Researcher: How does a nanobody grip a surface where methionines, leucines and a tryptophan lie among charged side chains? The target is an HTH araC/xylS-type domain-containing protein from Gammaproteobacteria.

Target sequence: MNQYDTILALLGWIESNLTKRLTIERVSDKSGYTKFHLQRMFKSVTGRSICAYIRGRQLSMAAMELRMTKRPIIDIAAAWHFDSQQSFTRAFKKQFGYTPARYRKSDDWELEGMEIPLYLVSVDVAACISK

Starting nanobody, numbered sequentially rather than by an antibody scheme: QVQLVETGGGLVQTGGSLRLSCKASGRTSSIFLTGWFRQAPGKERDFVAKISSDGSDITYADSVKGRFTISRDNASNMVYLLMNNLKPEDTAVYYCAALSPVYYGGIPPGISLYWGQGTQVTVSS

Predicted starting complex, target first:
């Protein structure tokens, strides 16, 4: 089985476990590869670091909650394992260009910053990502 | 997943009225926001109005407040935009838009934005 199929299986597992605090240690243990080899392999196939991918997906789920619910921002931040609303706001703004409060209220419906699960990408697009 | 069809556009004189309709079909039960946008020739698309699926959260662009009314009929999956006191600057293609969760394998990994084809509104002086 090649690196591509290994990473696709891992992407599915990551998606099923997004609500958990996913450290590189935890993902490495699941994959059966060392942290070093996993990070290299993941970046080679996907073009992204594994930690940046996981965080981008978690922030995208938080963005859904911001738009779909009136749940307090501090509760959303806690649900996604941010240490504070402040750290959540900083990371969210980096990805989406808006603070969580501004994003929730924005009339800009173009969904920039949303990152869909890579396992949903077509074979041709996935091959392009992996080079 | 969701299809949107606008009707009700046309030619009207300044001060006139039109009612635009947006019919949603497909997986409409997951829509949580519906709105109207407009695009004048050579300009970017602008927000006009939005309404939440339960009708409790309604917002208008400043340029249309007091003149336009958004409403919905959930039984028919219709969202309406009643436009009164129309002005030449209201001339644009009007688009219905909807936000809904994206579902792949039963998990909603994101939000999808759906657009209608647009309907022309022309306000003559």
């Amino acid at each position: 089985m090649n690196q591509y199929d290994t990473i696709l299986a891992l992407l599915g597992w990551i998606e099923s476990n997004l609500t958990k605090r996913l450290t590189i240690e935890r993902v490495s243990d699941k994959s059966g590869y060392t942290k070093f080899h996993l990070q290299r392999m993941f970046k080679s196939v996907t073009g992204r670091s594994i930690c940046a991918y996981i965080r981008g997906r978690q922030l995208s789920m938080a963005a859904m909650e911001l738009r779909m619910t009136k749940r307090p921002i501090i509760d959303i931040a806690a649900a996604w394992h941010f240490d504070s609303q402040q750290s959540f706001t900083r990371a969210f703004k980096k990805q989406f260009g808006y603070t969580p409060a501004r994003y929730r209220k924005s009339d800009d419906w173009e969904l920039e910053g949303m990152e869909i699960p890579l396992y949903l990408v077509s074979v041709d697009v996935a091959a392009c990502i992996s080079k | 997943q969701v299809q949107l069809v606008e009707t009700g556009g046309g030619l009207v004189q300044t001060g006139g009225s039109l009612r635009l309709s947006c019919k949603a079909s497909g997986r409409t039960s997951s829509i949580f926001l519906t709105g109207w946008f407009r695009q004048a020739p050579g300009k970017e698309r602008d927000f006009v109005a939005k309404i939440s699926s339960d009708g409790s959260d309604i917002t208008y662009a400043d340029s249309v407040k007091g003149r336009f009314t958004i409403s919905r009929d959930n039984a028919s999956n219709m969202v309406y935009l009643l436009m009164n006191n129309l002005k030449p600057e209201d001339t644009a293609v009007y688009y219905c838009a909807a936000l809904s969760p994206v579902y792949y394998g039963g998990i909603p990994p994101g939000i999808s934005l759906y657009w209608g084809q647009g309907t022309q509104v022309t306000v003559s002086s």

Modeller: It has to cover the greasy groups without stranding the charges. Here CDR3 lies across the target's helical Met64 and Met68, several binder residues surround the target's loop residue Trp109, and binder Lys50 in CDR2 forms a salt bridge with target Asp107. All structures and binding effects are computed, and none is measured.

Researcher: Binder Tyr104, in CDR3, rests on target Leu120. Is the Tyr104 to Leu variant a tighter or looser binder than the incumbent, the best design so far?

Modeller: Neither; predicted affinity is about the same. Leucine also reaches Leu120, so this contact seems not to need an aromatic ring.

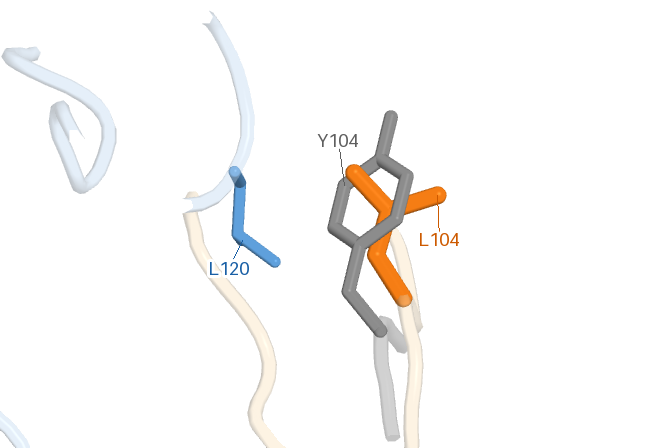
Binder Tyr104 to Leu beside target Leu120, with the old side chain gray, the new one orange and target residues blue. Each close-up shows one of several predicted models, with close polar atoms joined by dashes; a bond that most other predictions lack is treated as absent in the text.

Researcher: Is Tyr104 to Phe, at that same contact, favourable or unfavourable?

Modeller: It looks neutral in the prediction. The ring still meets target Leu120, suggesting that the hydroxyl adds little.

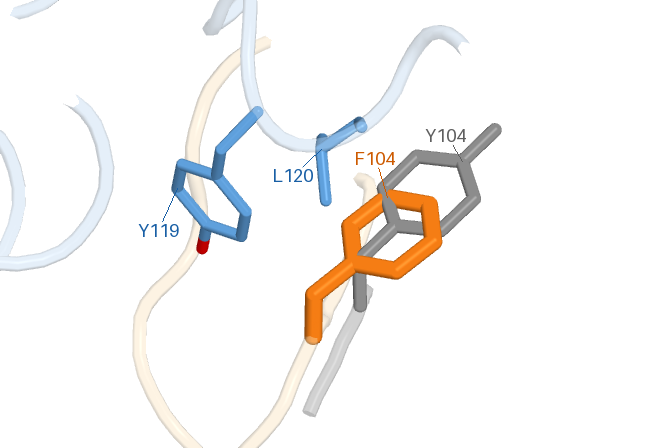
Tyr104 to Phe near target Tyr119 and Leu120.

Researcher: In CDR3, Gly110 grazes target Met64, and Leu113 lies against target Trp109 and Glu110. Where does Gly110 to Pro with Leu113 to Ile land?

Modeller: Below the incumbent in predicted binding, with no reliable bound structure. Proline restricts the backbone and isoleucine branches close to it, so either could disturb the loop.

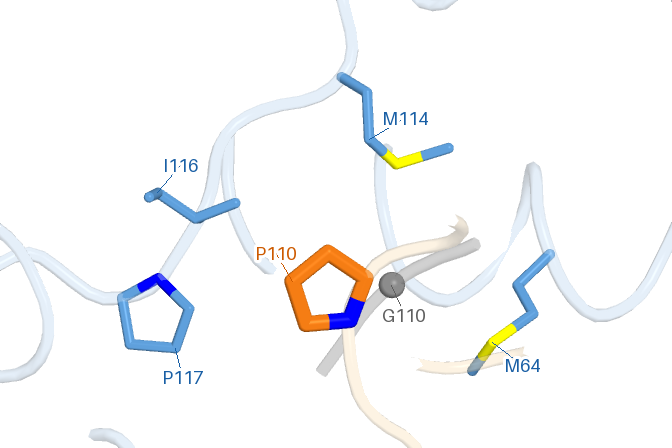
Gly110 to Pro near target Met64, Met114, Ile116 and Pro117.

Researcher: Back at the contact with target Leu120, what happens with Tyr104 to Val?

Modeller: Predicted binding decreases, and the nanobody's placement becomes uncertain. Since leucine and phenylalanine are tolerated, valine's branching at the beta carbon may suit this backbone poorly.

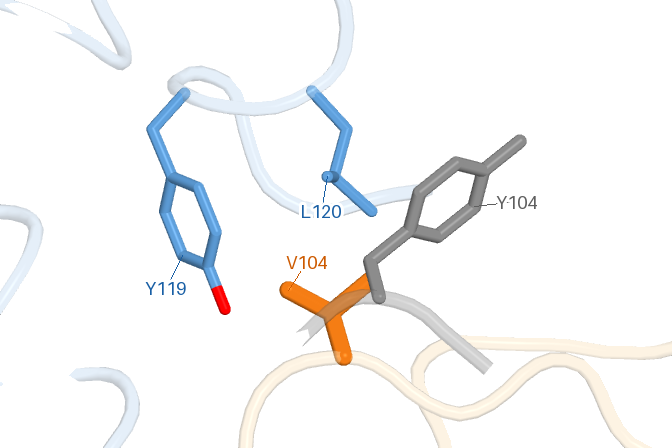
Tyr104 to Val near target Tyr119 and Leu120.

Researcher: CDR3's Ile107 has no steady target contact. Would Ile107 to Ser be a gain or a loss?

Modeller: Neither one, as modelled. Serine hydrogen-bonds to target Glu15, while binder Pro109 loses touch with target Leu120, and the two effects may cancel. The starting design remains the incumbent.

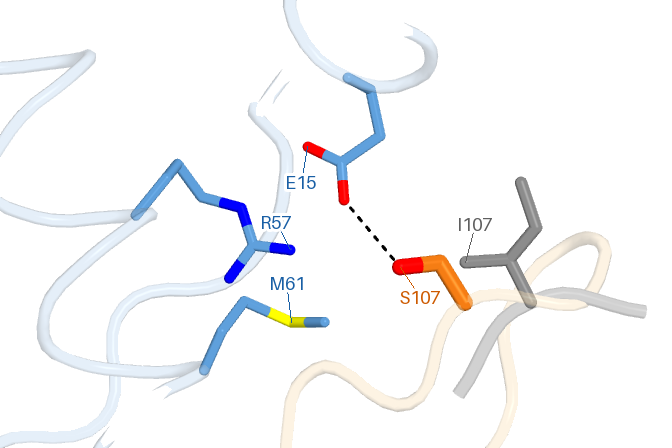
Ile107 to Ser near target Glu15, Arg57 and Met61.

Researcher: Pro101 in CDR3 sits on target Met68. Tighter or looser with Pro101 to Asn?

Modeller: Looser, by prediction, and no convincing complex emerges. Proline offers methionine a nonpolar ring and stiffens the loop, and a polar amide probably serves less well.

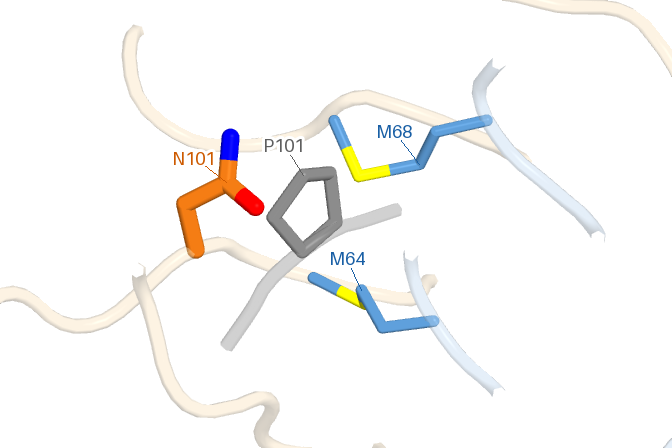
Pro101 to Asn near target Met64 and Met68.

Researcher: Ala97, at the base of CDR3, touches target Trp109. Is Ala97 to Pro favourable?

Modeller: It is predicted to be unfavourable, with no dependable pose. Proline removes a backbone NH and may distort the strand that supports the tryptophan's pocket.

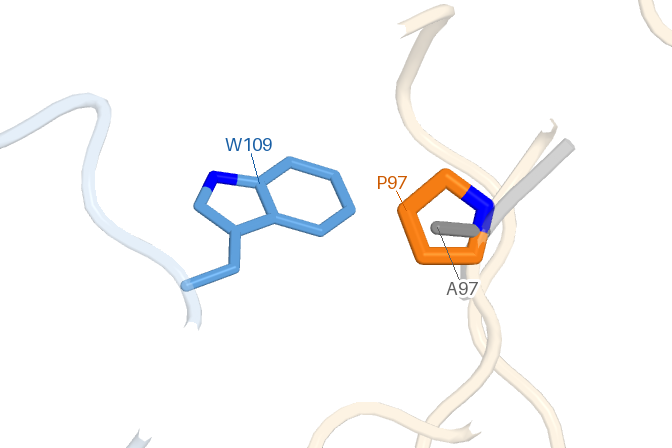
Ala97 to Pro by target Trp109, with the variant laid onto the earlier design's pose.

Researcher: CDR3's Pro109 contacts target Pro117 and Leu120, and its backbone hydrogen-bonds to target Arg57. Where does Pro109 to Val land when paired with Ile107 to Ser, at the position lacking a steady partner?

Modeller: Far above the incumbent in predicted binding, so both mutations carry forward. Val109 keeps Arg57 and Pro117 but leaves Leu120, and binder Tyr104 now meets target Tyr119. Ser107 makes no lasting contact this time. Serine alone is neutral, which points to valine or to the combination, though valine is never tested alone. Releasing proline's constraint may let the loop settle better.

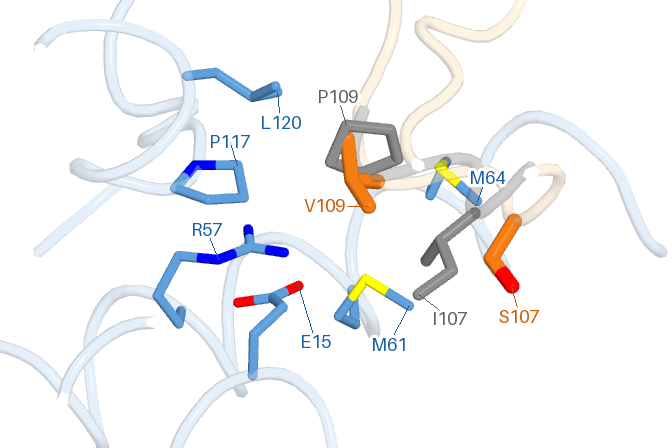
Pro109 to Val and Ile107 to Ser near target Glu15, Arg57, Pro117 and Leu120.

Researcher: Phe32 in CDR1 covers target Arg67 and Met68. What does Phe32 to Leu do?

Modeller: Computed binding decreases. Leucine keeps Met68 but loses Arg67. Binder Phe47 also leaves target Asp107, although binder Leu99 gains target Leu111. A flat aromatic face probably suits the arginine better than a branched aliphatic group does.

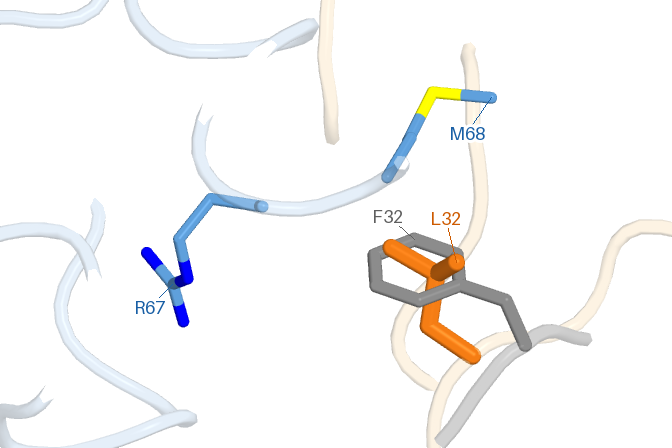
Phe32 to Leu near target Arg67 and Met68.

Researcher: In CDR3, Ala98 brushes target Trp109, and Gly110 brushes target Met64 and Met114. Is Ala98 to Ser with Gly110 to Ala a gain or a loss?

Modeller: A predicted loss. Ser98 stays marginal, Ala110 settles against target Met114, and binder Ile111 picks up target Met68. Those added contacts don't explain the decline, and neither mutation can be singled out.

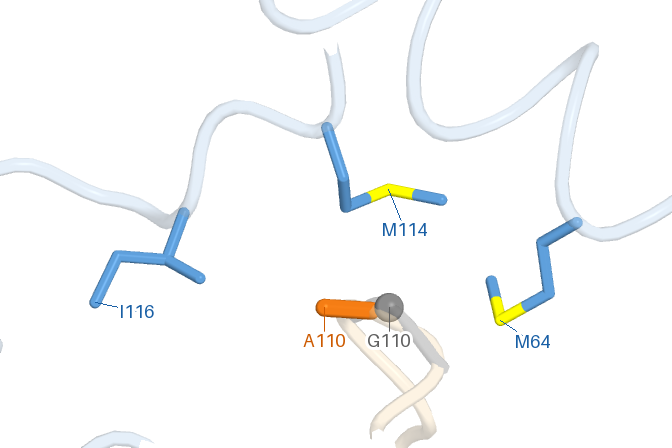
Gly110 to Ala near target Met64, Met114 and Ile116.

Researcher: Binder Tyr104 now leans on target Tyr119. Is Tyr104 to Gly tighter or looser?

Modeller: Tighter in the prediction, and it joins the incumbent. Glycine only skims target Tyr119 and Leu120, so packing doesn't account for it. Backbone freedom may matter more here than a side chain. That would fit valine's poor showing and the neutral leucine and phenylalanine, though those rounds use the starting loop.

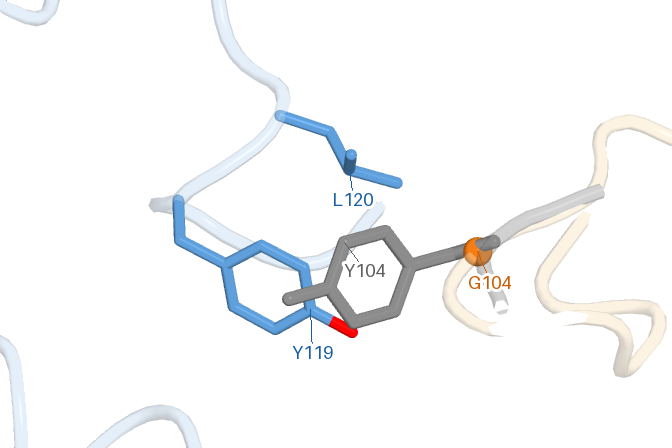
Tyr104 to Gly near target Tyr119 and Leu120.

Researcher: Binder Leu113 lies against target Trp109. Is Leu113 to Met favourable or unfavourable?

Modeller: Unfavourable, as computed. Methionine keeps Trp109 and adds target Leu111, but the surroundings shift. Binder Lys50 trades its salt bridge from target Asp107 to Asp108, which binder Leu33 and Leu99 also touch. Binder Phe47 loses Asp107, and Phe32 loses target Arg67. The longer side chain may push the target's loop out of a better fit.

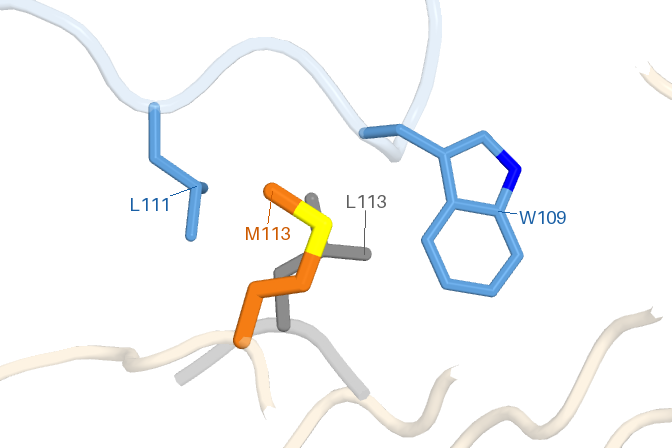
Leu113 to Met near target Trp109 and Leu111.

Researcher: Where does Leu113 to Ala land, starting from that same contact with target Trp109?

Modeller: Above the incumbent in predicted binding, so it is kept. Alanine hardly reaches target Trp109 or Leu111, but the binder's framework Trp115 now meets Trp109, and binder Ile111 gains target Met68. A small residue seems to let its neighbours close in, consistent with methionine crowding the site.

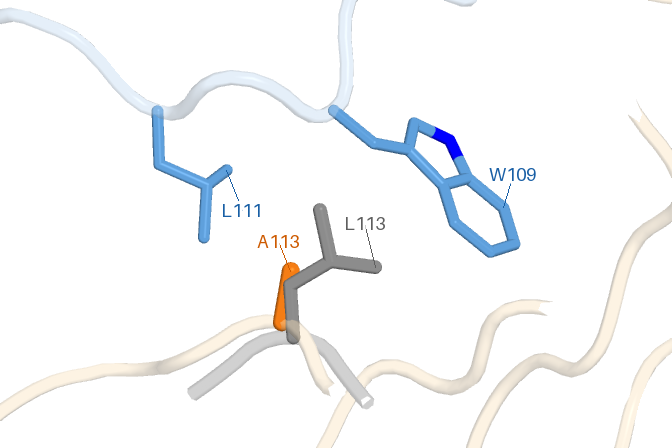
Leu113 to Ala near target Trp109 and Leu111.

Researcher: In CDR3, Pro101 rests on target Met68 and Tyr103 grazes target Leu120. What happens with Pro101 to Asn plus Tyr103 to Val?

Modeller: Predicted binding decreases. Both new residues keep those contacts, and binder Leu99 and Ala113 gain packing against target Leu111, but binder Phe32 loses target Arg67. Asparagine is a plausible cause, given its earlier result alone, while valine's share is unknown.

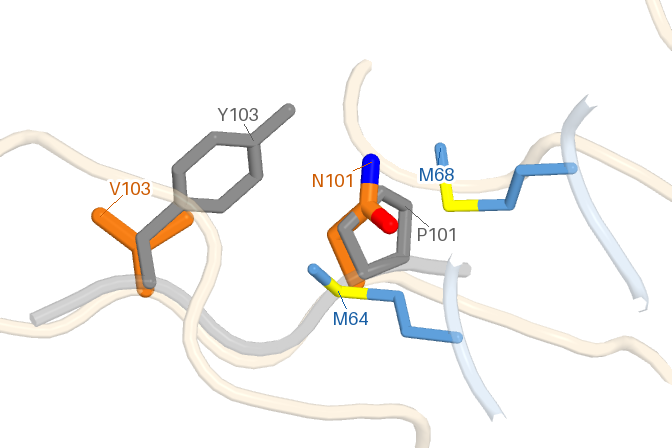
Pro101 to Asn, made with Tyr103 to Val, near target Met64 and Met68.

Researcher: CDR1's Thr34 just reaches target Trp109, and binder Ala97 sits against it. Gain or loss for Thr34 to Met with Ala97 to Phe?

Modeller: A large predicted loss, leaving no trustworthy pose. Together the bigger side chains probably fill space the tryptophan needs, though their effects can't be separated.

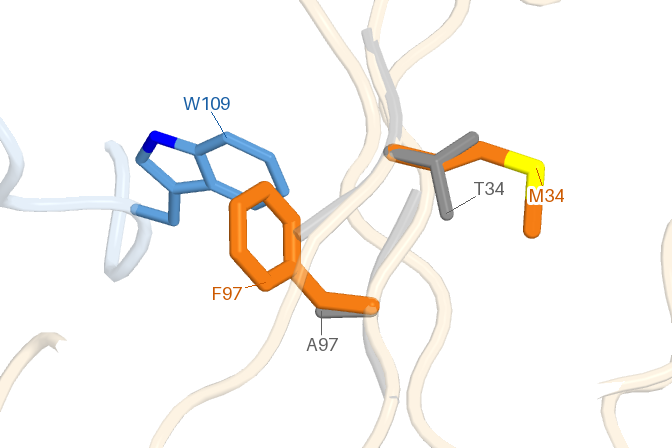
Ala97 to Phe and Thr34 to Met by target Trp109, laid onto the earlier design's pose.

Researcher: CDR3's Pro108 sits on target Met64, and Gly110 skims target Met64 and Met114. Tighter or looser with Pro108 to Ala and Gly110 to Arg?

Modeller: Much looser, by prediction, and the binding mode is unresolved. Losing the proline ring could weaken packing, and arginine puts bulk and charge beside the methionines. Either or both may be responsible.

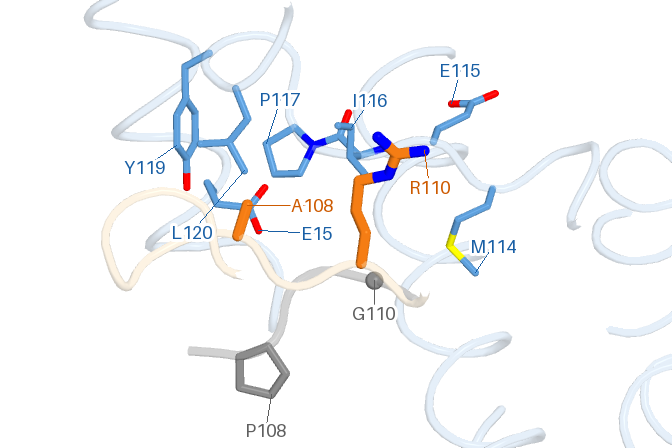
Pro108 to Ala and Gly110 to Arg near target Met114, Glu115, Ile116 and Pro117, laid onto the earlier design's pose.

Researcher: And is Pro108 to Glu, at that contact with target Met64, favourable or unfavourable?

Modeller: Strongly unfavourable in the prediction, again without a credible complex. A carboxylate is costly to bury against methionine, and the loop also loses proline's rigidity, as it does with alanine.

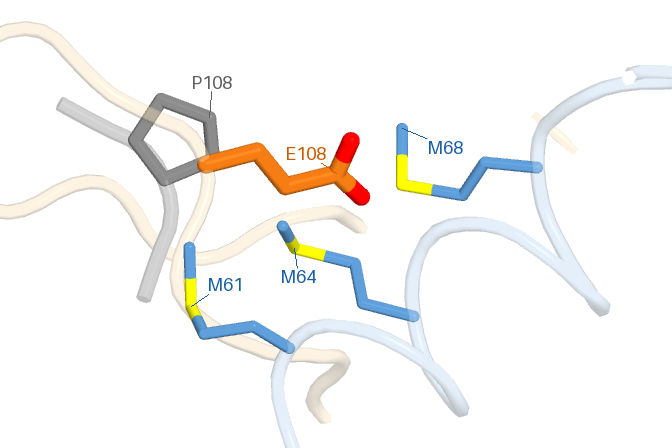
Pro108 to Glu near target Met61, Met64 and Met68, laid onto the earlier design's pose.

Researcher: Which design is best overall?

Modeller: The one with Tyr104 to Gly, Ile107 to Ser, Pro109 to Val and Leu113 to Ala. It is predicted to bind far better than the start, and its interface is modelled with confidence.

Final sequence: QVQLVETGGGLVQTGGSLRLSCKASGRTSSIFLTGWFRQAPGKERDFVAKISSDGSDITYADSVKGRFTISRDNASNMVYLLMNNLKPEDTAVYYCAALSPVYGGGSPVGISAYWGQGTQVTVSS

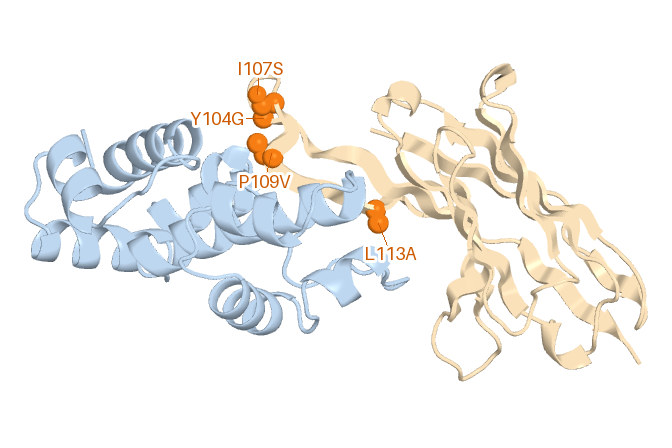
The final complex, with the target pale blue, the binder pale orange and side chains that differ from the start as orange spheres.

Researcher: So what does this target want from a binder?

Modeller: The predictions favour a roomy, largely nonpolar pocket for target Trp109, lined by binder Leu33, Phe37, Lys50, Ala97, Leu99 and Trp115, with small residues at 97 and 113. Beside it, binder Lys50 and Phe47 hold target Asp107.

On the helical face, they favour aromatic Phe32 over target Arg67 and Met68, Pro101 on Met68, Pro108 on Met64, and hydrophobic Ile111 spanning those target residues along with Leu111 and Met114. Binder Val109, introduced with Ser107, covers target Pro117 while its backbone bonds to Arg57. Glycine is preferred at binder position 104 and is the cautious choice at 110, where every replacement fares worse but always alongside another mutation.

They argue against polar or charged replacements for the prolines on the methionines, proline at binder position 97, valine at 104, and added bulk around the target's tryptophan. At this site, extra contacts alone are a poor guide to predicted binding.